# Designing a nanobody against a bacterial methyltransferase

The target is a methyltransferase from a Deltaproteobacteria bacterium.

Target sequence: MTNQKENTSRNDRIYAVIREIPPGCVLTYGQVAMLAETPRGHRLVAAALRGSGSLLRLPWQRVVAKHSRKKGRIATKGDDATEQRALLVREGVSVDPAGLISLEAHGWLPID

Starting nanobody, numbered sequentially rather than by an antibody scheme: QVQLVESGGGLVQPGGSLRLSCAASGFIFRLYTMGWFRQDPGKEREFVAALNPVFDKTAYADSVKGRFTISRDNAKNTLYLQMNNPKPEDTAVYYCARQRPGSRKLTAENFEYWGQGTQVTVSS

This is the structural model for those sequences.
């Protein structure tokens, strides 16, 4: 059994989670990893998105870094950060000037 | 094909307890927000509780907070509603439902698959 087969299965689970994030909602990389059954795998989520996010037409903009318990942050850089902000704002997500996003308001969870 | 099958309904006395179950199949259970709704004849379905799979976050209608607990067992693909201290006004048909992908709201129109329902009757 090779790491390539496990990496492919892991990436498919990651992609499946990201596809399910509703417009106007976000998850952190760690939350995606948890739901993809890849514990402590937030870097693997970032790598999977860099490798195939655009080609697979994933809503990659809805995945953000954890800043604090209640805040997410745009952690992409340059043109990707500008695009992520624009896409999130179009979906109704409030992004402050520092790139922070309320997880209480826009996290896919909380419920209600 | 998505299937949701409720069980565990029946007659319960006020102050007692009852546990409803919803067996799920045909989808990746652990990735979906699931909910319980209830309905009296001639009325619209009323939200009772929901469980979101990220950190198992829960939400409850005000009328059931502190008395009902939603939970799940991912190994068994089963959603639960623990009904403690039920009141006569909790008498209804209870439905298990799965939230529509891409939806965020907890109103009935945002849930796309429904079980057949199970009757709960709270005697006075």
């Amino acid at each position: 059994m090779t790491n390539q087969k496990e990496n492919t299965s892991r990436n498919d689970r990651i992609y499946a989670v990201i596809r399910e994030i509703p417009p106007g909602c976000v998850l952190t990389y760690g939350q995606v990893a948890m739901l993809a059954e890849t514990p402590r795998g937030h870097r693997l989520v970032a790598a999977a998105l860099r490798g195939s996010g655009s080609l697979l037409r994933l809503p990659w903009q809805r995945v953000v870094a954890k800043h604090s318990r209640k805040k997410g942050r745009i952690a992409t850089k340059g043109d990707d950060a500008t695009e992520q902000r624009a896409l999130l704002v179009r979906e109704g997500v409030s992004v402050d000037p520092a790139g922070l996003i309320s997880l209480e308001a826009h996290g896919w969870l909380p419920i209600d | 094909q998505v299937q949701l099958v409720e069980s565990g309904g029946g007659l319960v006395q006020p102050g007692g307890s009852l546990r409803l179950s919803c067996a799920a199949s045909g989808f990746i259970f652990r990735l979906y927000t699931m909910g319980w709704f209830r309905q009296d004849p001639g009325k619209e379905r009323e939200f009772v509780a929901a469980l979101n799979p990220v950190f198992d976050k829960t939400a409850y209608a005000d009328s059931v907070k502190g008395r009902f607990t939603i939970s799940r067992d991912n190994a068994k693909n089963t959603l639960y509603l623990q009904m403690n201290n039920p009141k006569p006004e909790d008498t209804a048909v209870y439905y298990c439902a799965r939230q529509r992908p891409g939806s965020r709201k907890l109103t009935a129109e945002n849930f796309e698959y429904w079980g057949q329902g199970t009757q709960v009757t709270v005697s006075s």

All structures and binding effects here are computed estimates, which only experiments could confirm.

## Positions across the three CDR loops

With the starting nanobody as the template, Leu31→Val + Arg104→Leu lowers predicted affinity. Leu31, in CDR1, rests against the target's helical residues Val17 and Leu35, while Arg104, in CDR3, skims target loops around Cys25 and Ala105. Valine shortens a hydrophobic side chain and leucine removes a charge, so either could be responsible. The variant cannot be placed reliably on the target, leaving its contacts unknown.

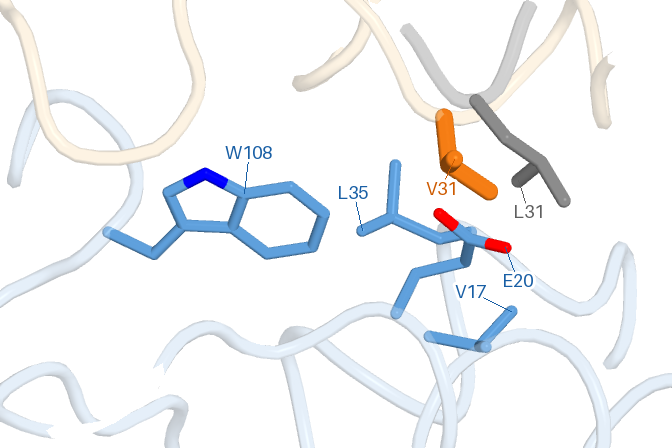
Leu31→Val, with the old side chain in gray, the new one in orange, and target residues Val17, Glu20, Leu35 and Trp108 in blue. Throughout, dashed lines are the polar contacts of just the one model drawn; the text follows the consensus of the predictions, so the two can differ.

Leu51→Trp + Arg104→Leu also comes out behind in the prediction. Leu51, in CDR2, has no persistent contact with the target, so a bulky tryptophan might act by disturbing the nanobody's own packing. No dependable model of the complex emerges, and that effect cannot be separated from the loss of arginine.

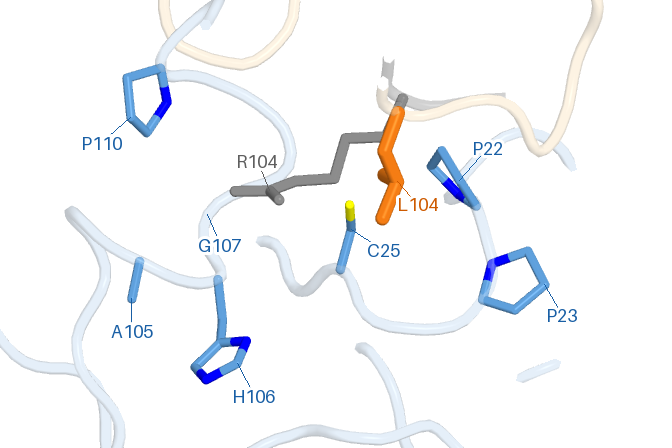
Arg104→Leu overlaid on the template's pose, near target Cys25, Ala105, His106 and Pro110.

Lys57→Leu + Arg104→Lys is predicted to bind more weakly. In the template, Lys57 of CDR2 only grazes target Ile111. Leucine would seem to suit that hydrophobic neighbor, and lysine at 104 keeps the positive charge, though with fewer hydrogen-bond donors. Even so, the variant's placement is uncertain, and contacts do not reveal which substitution costs more.

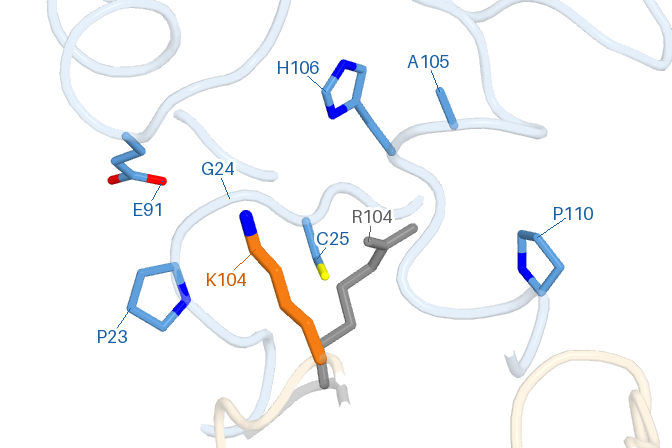
Arg104→Lys overlaid on the template's pose, near target Cys25, Glu91, Ala105 and His106.

With Leu31→Thr alone, predicted affinity falls. Threonine is shorter than leucine, branches close to the backbone and carries a hydroxyl. Its contacts are unresolved, but it probably covers the nonpolar surface of target Val17 and Leu35 less well.

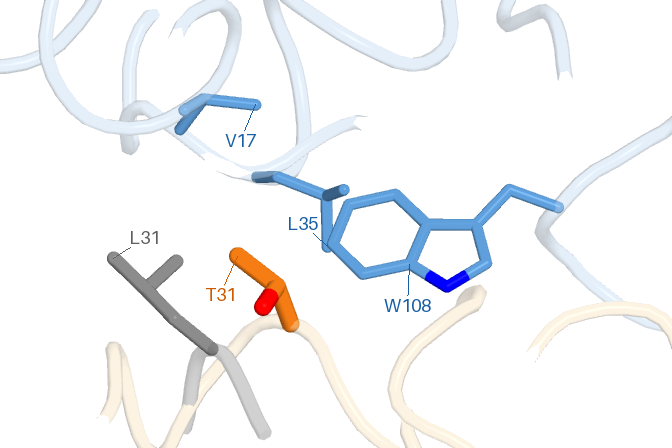
Leu31→Thr beside target Val17, Leu35 and Trp108.

Leu51→Pro + Val54→Ser comes out behind the template in the prediction. Val54, in CDR2, nestles among target Gln31, Met34 and Leu109, where a helix meets a loop. A small, polar serine offers little to this largely hydrophobic patch, and proline at 51 could distort the backbone leading into CDR2. Both explanations are inferences, as the variant has no reliable bound structure.

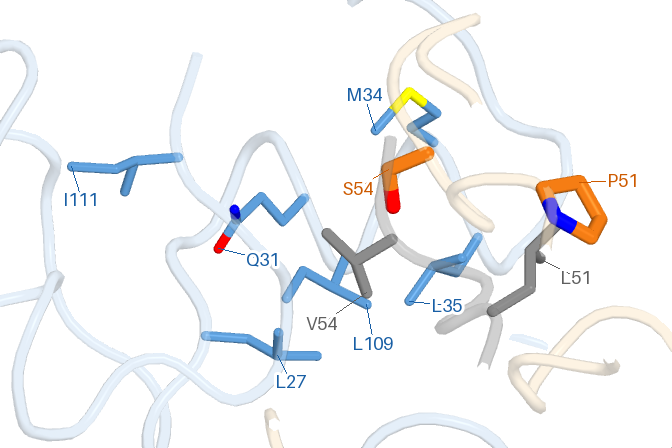
Leu51→Pro + Val54→Ser, with target residues including Gln31, Met34, Leu35 and Leu109.

Leu31→Met + Leu106→Phe leaves predicted affinity about the same, and the template is kept. Flexible, nonpolar methionine may stand in for leucine against target Val17 and Leu35. The nanobody's Leu106, in CDR3, only brushes target Ile111, so phenylalanine may matter little there. The new geometry is uncertain, however, and opposing effects could also cancel.

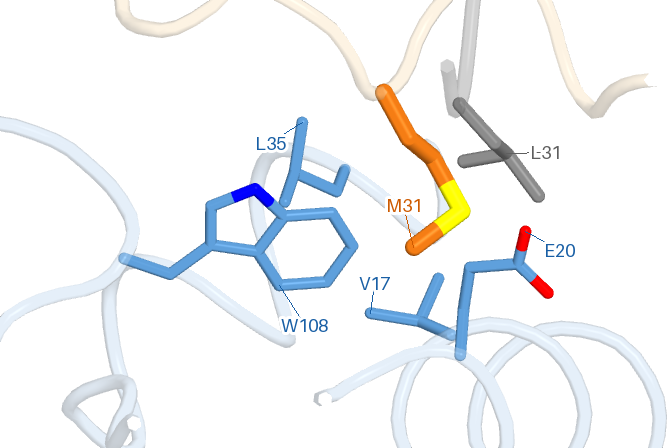
Leu31→Met beside target Val17, Glu20, Leu35 and Trp108.

Predicted affinity falls with Phe55→Asn + Arg104→Ile. Phe55, in CDR2, lies against target Met34, a favorable pairing of an aromatic ring with a sulfur-containing side chain. Asparagine gives up the ring, while isoleucine removes charge and hydrogen-bond donors from CDR3. Either loss could count, and the model offers no trustworthy new contacts.

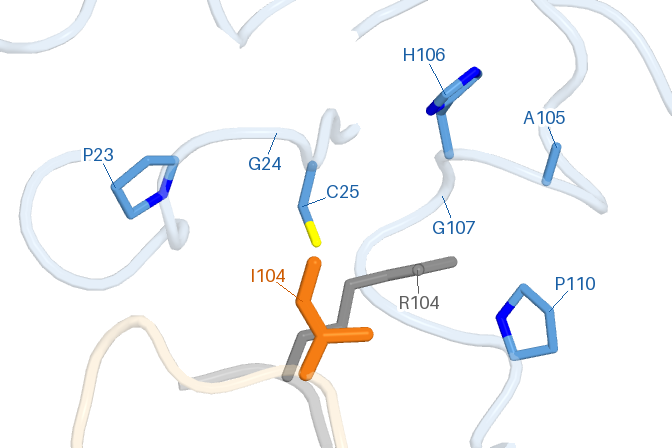
Arg104→Ile overlaid on the template's pose, near target Cys25, Ala105, Gly107 and Pro110.

Tyr32→Leu + Pro53→Ile is predicted to bind more weakly. Tyr32, in CDR1, lightly touches target Glu20, and Pro53, in CDR2, sits against target Leu35 and Leu109. Leucine has no hydroxyl to offer the glutamate, and isoleucine, though hydrophobic, lacks proline's backbone constraint. The binding orientation is left unsettled, and neither substitution can be singled out.

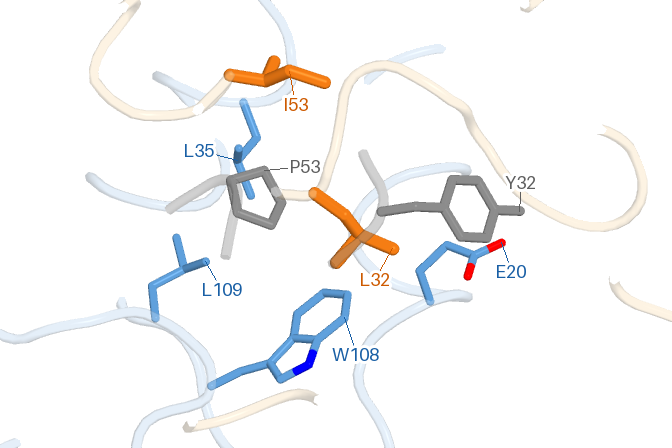
Tyr32→Leu + Pro53→Ile with target Glu20, Leu35, Trp108 and Leu109.

## CDR3 beside the target's loops

On its own, Arg104→Tyr lowers predicted affinity. The arginine makes only glancing contact with target Cys25, the stretch from Glu104 to Gly107, and Pro110, yet replacing it has a cost. Tyrosine cannot be positioned with confidence. A plausible reading is that a long, flexible hydrogen-bond donor suits the backbone carbonyls of these loops better than a rigid ring does.

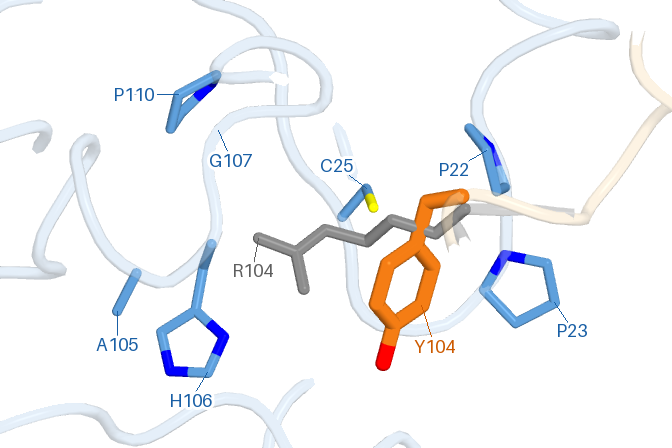
Arg104→Tyr overlaid on the template's pose, near target Cys25, Ala105, His106, Gly107 and Pro110.

Gly102→Pro comes out level in the prediction and is not carried forward. Gly102 just reaches target Pro22. Proline adds nonpolar surface but also restricts the backbone, so a gain in packing might be offset by strain. The modelled complex is too uncertain to tell.

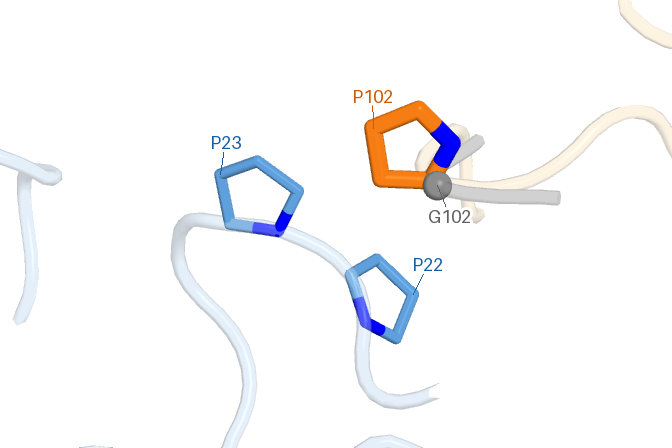
Gly102→Pro overlaid on the template's pose, beside target Pro22 and Pro23.

## CDR1 against the target's helices

Leu31→Tyr is predicted to bind more weakly than the template. The contact with target Val17 and Leu35 has no well-defined counterpart in the variant. Since both the smaller threonine and the larger tyrosine lose as single substitutions, this site appears to prefer a medium-sized, nonpolar side chain.

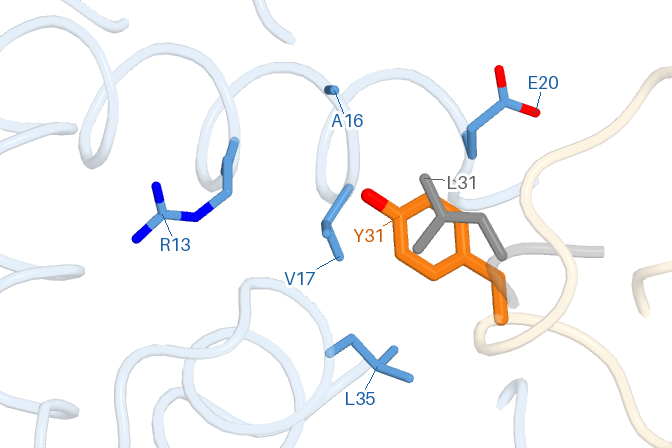
Leu31→Tyr among target Arg13, Ala16, Val17, Glu20 and Leu35.

With Leu31→Gln + Leu106→Met, predicted affinity falls. Glutamine is close to methionine in length but would bring a polar amide to target Val17 and Leu35. The contrast with the tolerated Met31 variant fits a need for hydrophobicity. It does not prove one, because the variants also differ at nanobody position 106, near target Ile111, and neither is placed reliably.

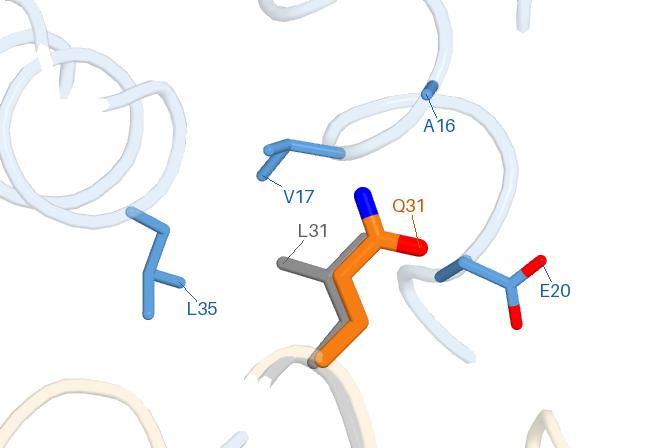
Leu31→Gln overlaid on the template's pose, near target Ala16, Val17, Glu20 and Leu35.

Arg30→Tyr + Gly102→Leu comes out behind in the prediction. Arg30, in CDR1, donates a hydrogen bond to the backbone of target Leu35, which tyrosine may be unable to reproduce. Leucine at 102 could also crowd target Pro22. With no clear bound arrangement, both possibilities stay open.

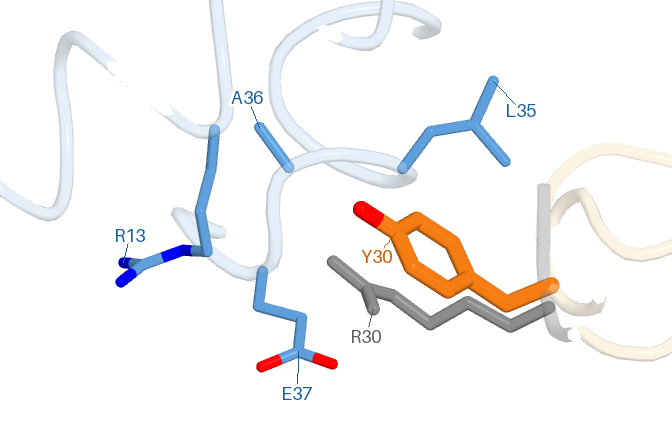
Arg30→Tyr beside target Arg13, Leu35, Ala36 and Glu37.

## CDR2 between a helix and the target's C-terminal loop

Thr33→Val + Ala59→Ile makes little difference to predicted affinity, so the template stays. Position 33, in CDR1, grazes target Leu109 with either side chain. Ala59, in CDR2, rests on target Ile111, whereas the larger isoleucine only brushes target Asp112. The nanobody's Asn52 also loses its packing against Ile111, so the added bulk seems to shift this edge of the interface without improving it.

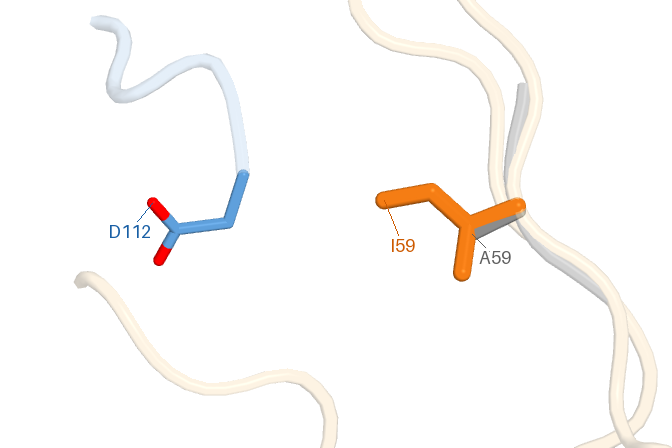
Ala59→Ile near target Asp112, with the template overlaid on the variant's pose.

Ala59→Ile alone is predicted to bind more weakly. Its placement is doubtful, but isoleucine may be too large where alanine fits against target Ile111. Comparison with the previous variant suggests that Thr33→Val offsets the penalty, although its faint contact with target Leu109 does not explain how.

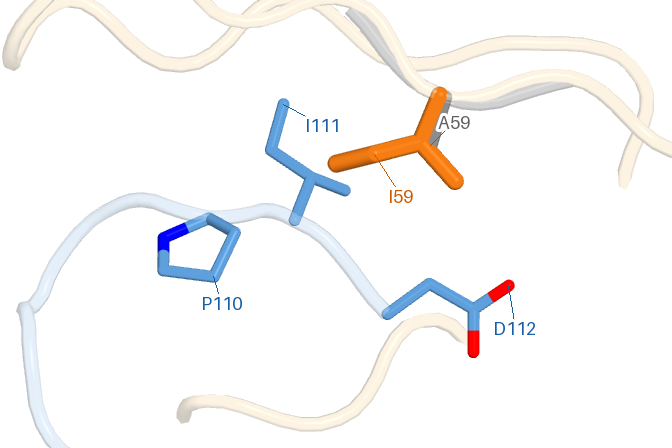
Ala59→Ile overlaid on the template's pose, beside target Pro110, Ile111 and Asp112.

Predicted affinity falls with Pro53→Gly + Gln99→Asp. Glycine removes the ring that meets target Leu35 and Leu109 and probably loosens CDR2. Gln99, in CDR3, makes no consistent target contact, so the new negative charge might act indirectly. The variant's contacts cannot be established, and although both variants lacking Pro53 lose, each carries a second substitution.

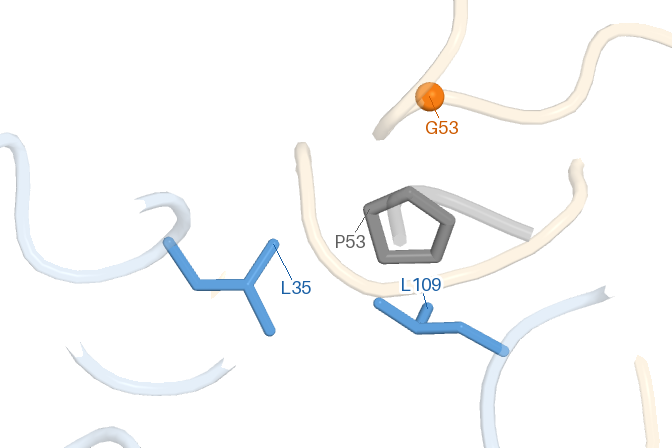
Pro53→Gly beside target Leu35 and Leu109.

Phe55→Thr comes out behind in the prediction. Here the loss of the aromatic ring is tested alone. No convincing bound structure results, but threonine is probably too short to cover target Met34 as phenylalanine does, a reading that also fits the Asn55 variant.

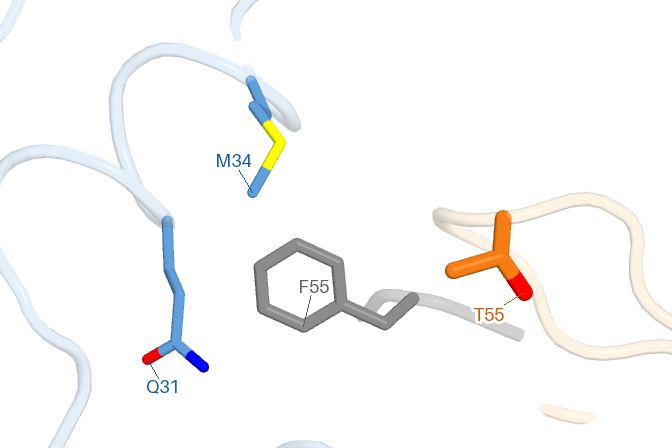
Phe55→Thr beside target Gln31 and Met34.

Val54→Met + Phe55→Tyr is predicted to bind far more tightly and becomes the template. Met54 keeps valine's contacts with target Gln31, Met34 and Leu109 and extends to Leu35 and Ile111. Tyr55 retains a ring against target Met34 and also meets Ile111. Elsewhere, the nanobody's Asn52 and Ala59 give up their packing against Ile111, while its Arg104 settles against target Ala105.

The long, flexible methionine appears to fill the hydrophobic space between helix and loop more completely, with tyrosine covering its edge. Because the substitutions arrive together, the gain belongs to the pair.

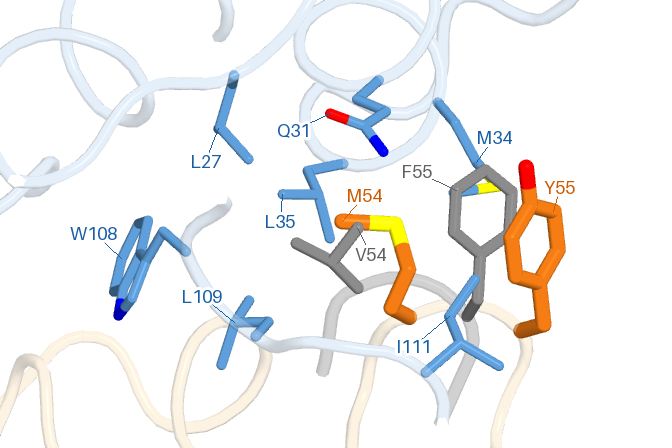
Val54→Met + Phe55→Tyr, with target residues including Gln31, Met34, Leu35, Leu109 and Ile111.

## CDR3 near target Pro22 and Trp108

Predicted affinity rises when Gly102→Ala is made in this template, and the substitution is kept. The glycine only skims target Pro22, Cys25 and Trp108. Alanine's methyl group packs against Pro22, and the backbone of the nanobody's neighboring Pro101 gains a hydrogen bond to target Trp108.

Alanine may add useful surface without proline's constraint or leucine's bulk. Those residues were tried in the earlier template, however, and leucine only with a second substitution, so the comparison is imperfect.

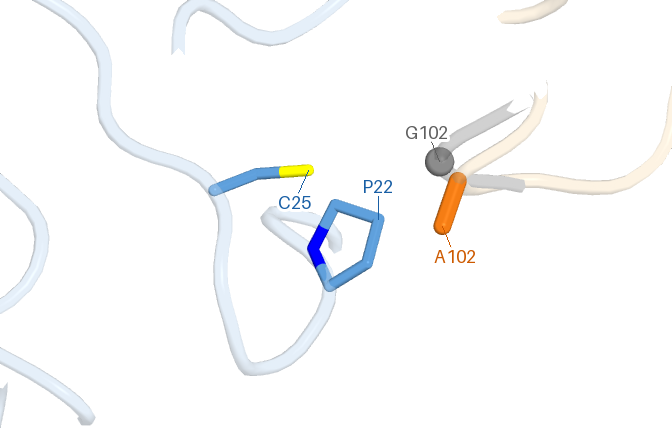
Gly102→Ala beside target Pro22 and Cys25.

## The interface as a whole

The best design carries Val54→Met + Phe55→Tyr + Gly102→Ala. It is predicted to bind far more tightly than the starting nanobody, and its interface is modelled with confidence.

Final sequence: QVQLVESGGGLVQPGGSLRLSCAASGFIFRLYTMGWFRQDPGKEREFVAALNPMYDKTAYADSVKGRFTISRDNAKNTLYLQMNNPKPEDTAVYYCARQRPASRKLTAENFEYWGQGTQVTVSS

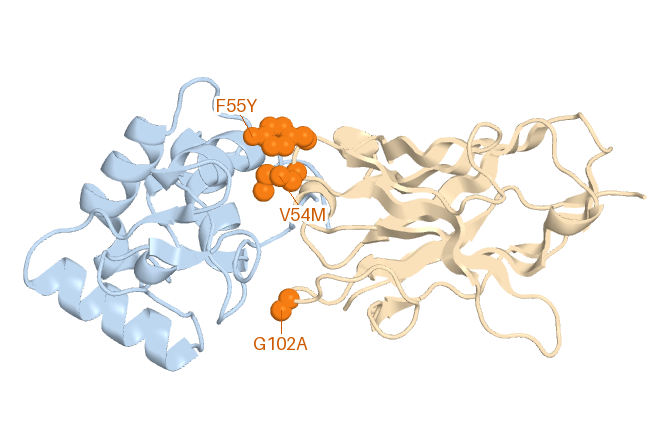
The final complex, with the target in pale blue, the nanobody in pale orange, and the substituted side chains Met54, Tyr55 and Ala102 as orange spheres.

The predictions favor a binder whose CDR2 covers the hydrophobic patch of target Met34, Leu35, Leu109 and Ile111. A long nonpolar side chain at 54 paired with an aromatic ring at 55 does this best among the variants tried. Around them, the nanobody's Pro53 rests on target Leu109, its Lys57 lies against Ile111, and its Asn52 hydrogen-bonds to the backbone of Leu109 and Pro110.

In CDR1, they favor a medium-sized hydrophobic residue at 31, where leucine contacts target Val17, Glu20 and Leu35. Hydrogen-bond donors flank it, with Arg30 reaching the backbone of target Leu35 and Tyr32 reaching target Glu20, against which the nanobody's Ile28 also packs.

In CDR3, they favor a small nonpolar residue at 102, joining Pro101 against target Pro22. They also favor arginine at 104, which in the final model hydrogen-bonds to the backbone of target Glu104, Ala105 and Gly107. Every variant that replaces this arginine comes out behind in the prediction.

The clearest things to avoid come from single substitutions that lower predicted affinity: a small polar or large aromatic residue at 31, a small polar residue at 55, tyrosine at 104 and, in the starting template, isoleucine alone at 59. Serine at 54 and replacements of Arg30, Tyr32, Leu51, Pro53 or Lys57 also look unfavorable, though that evidence comes only from paired substitutions.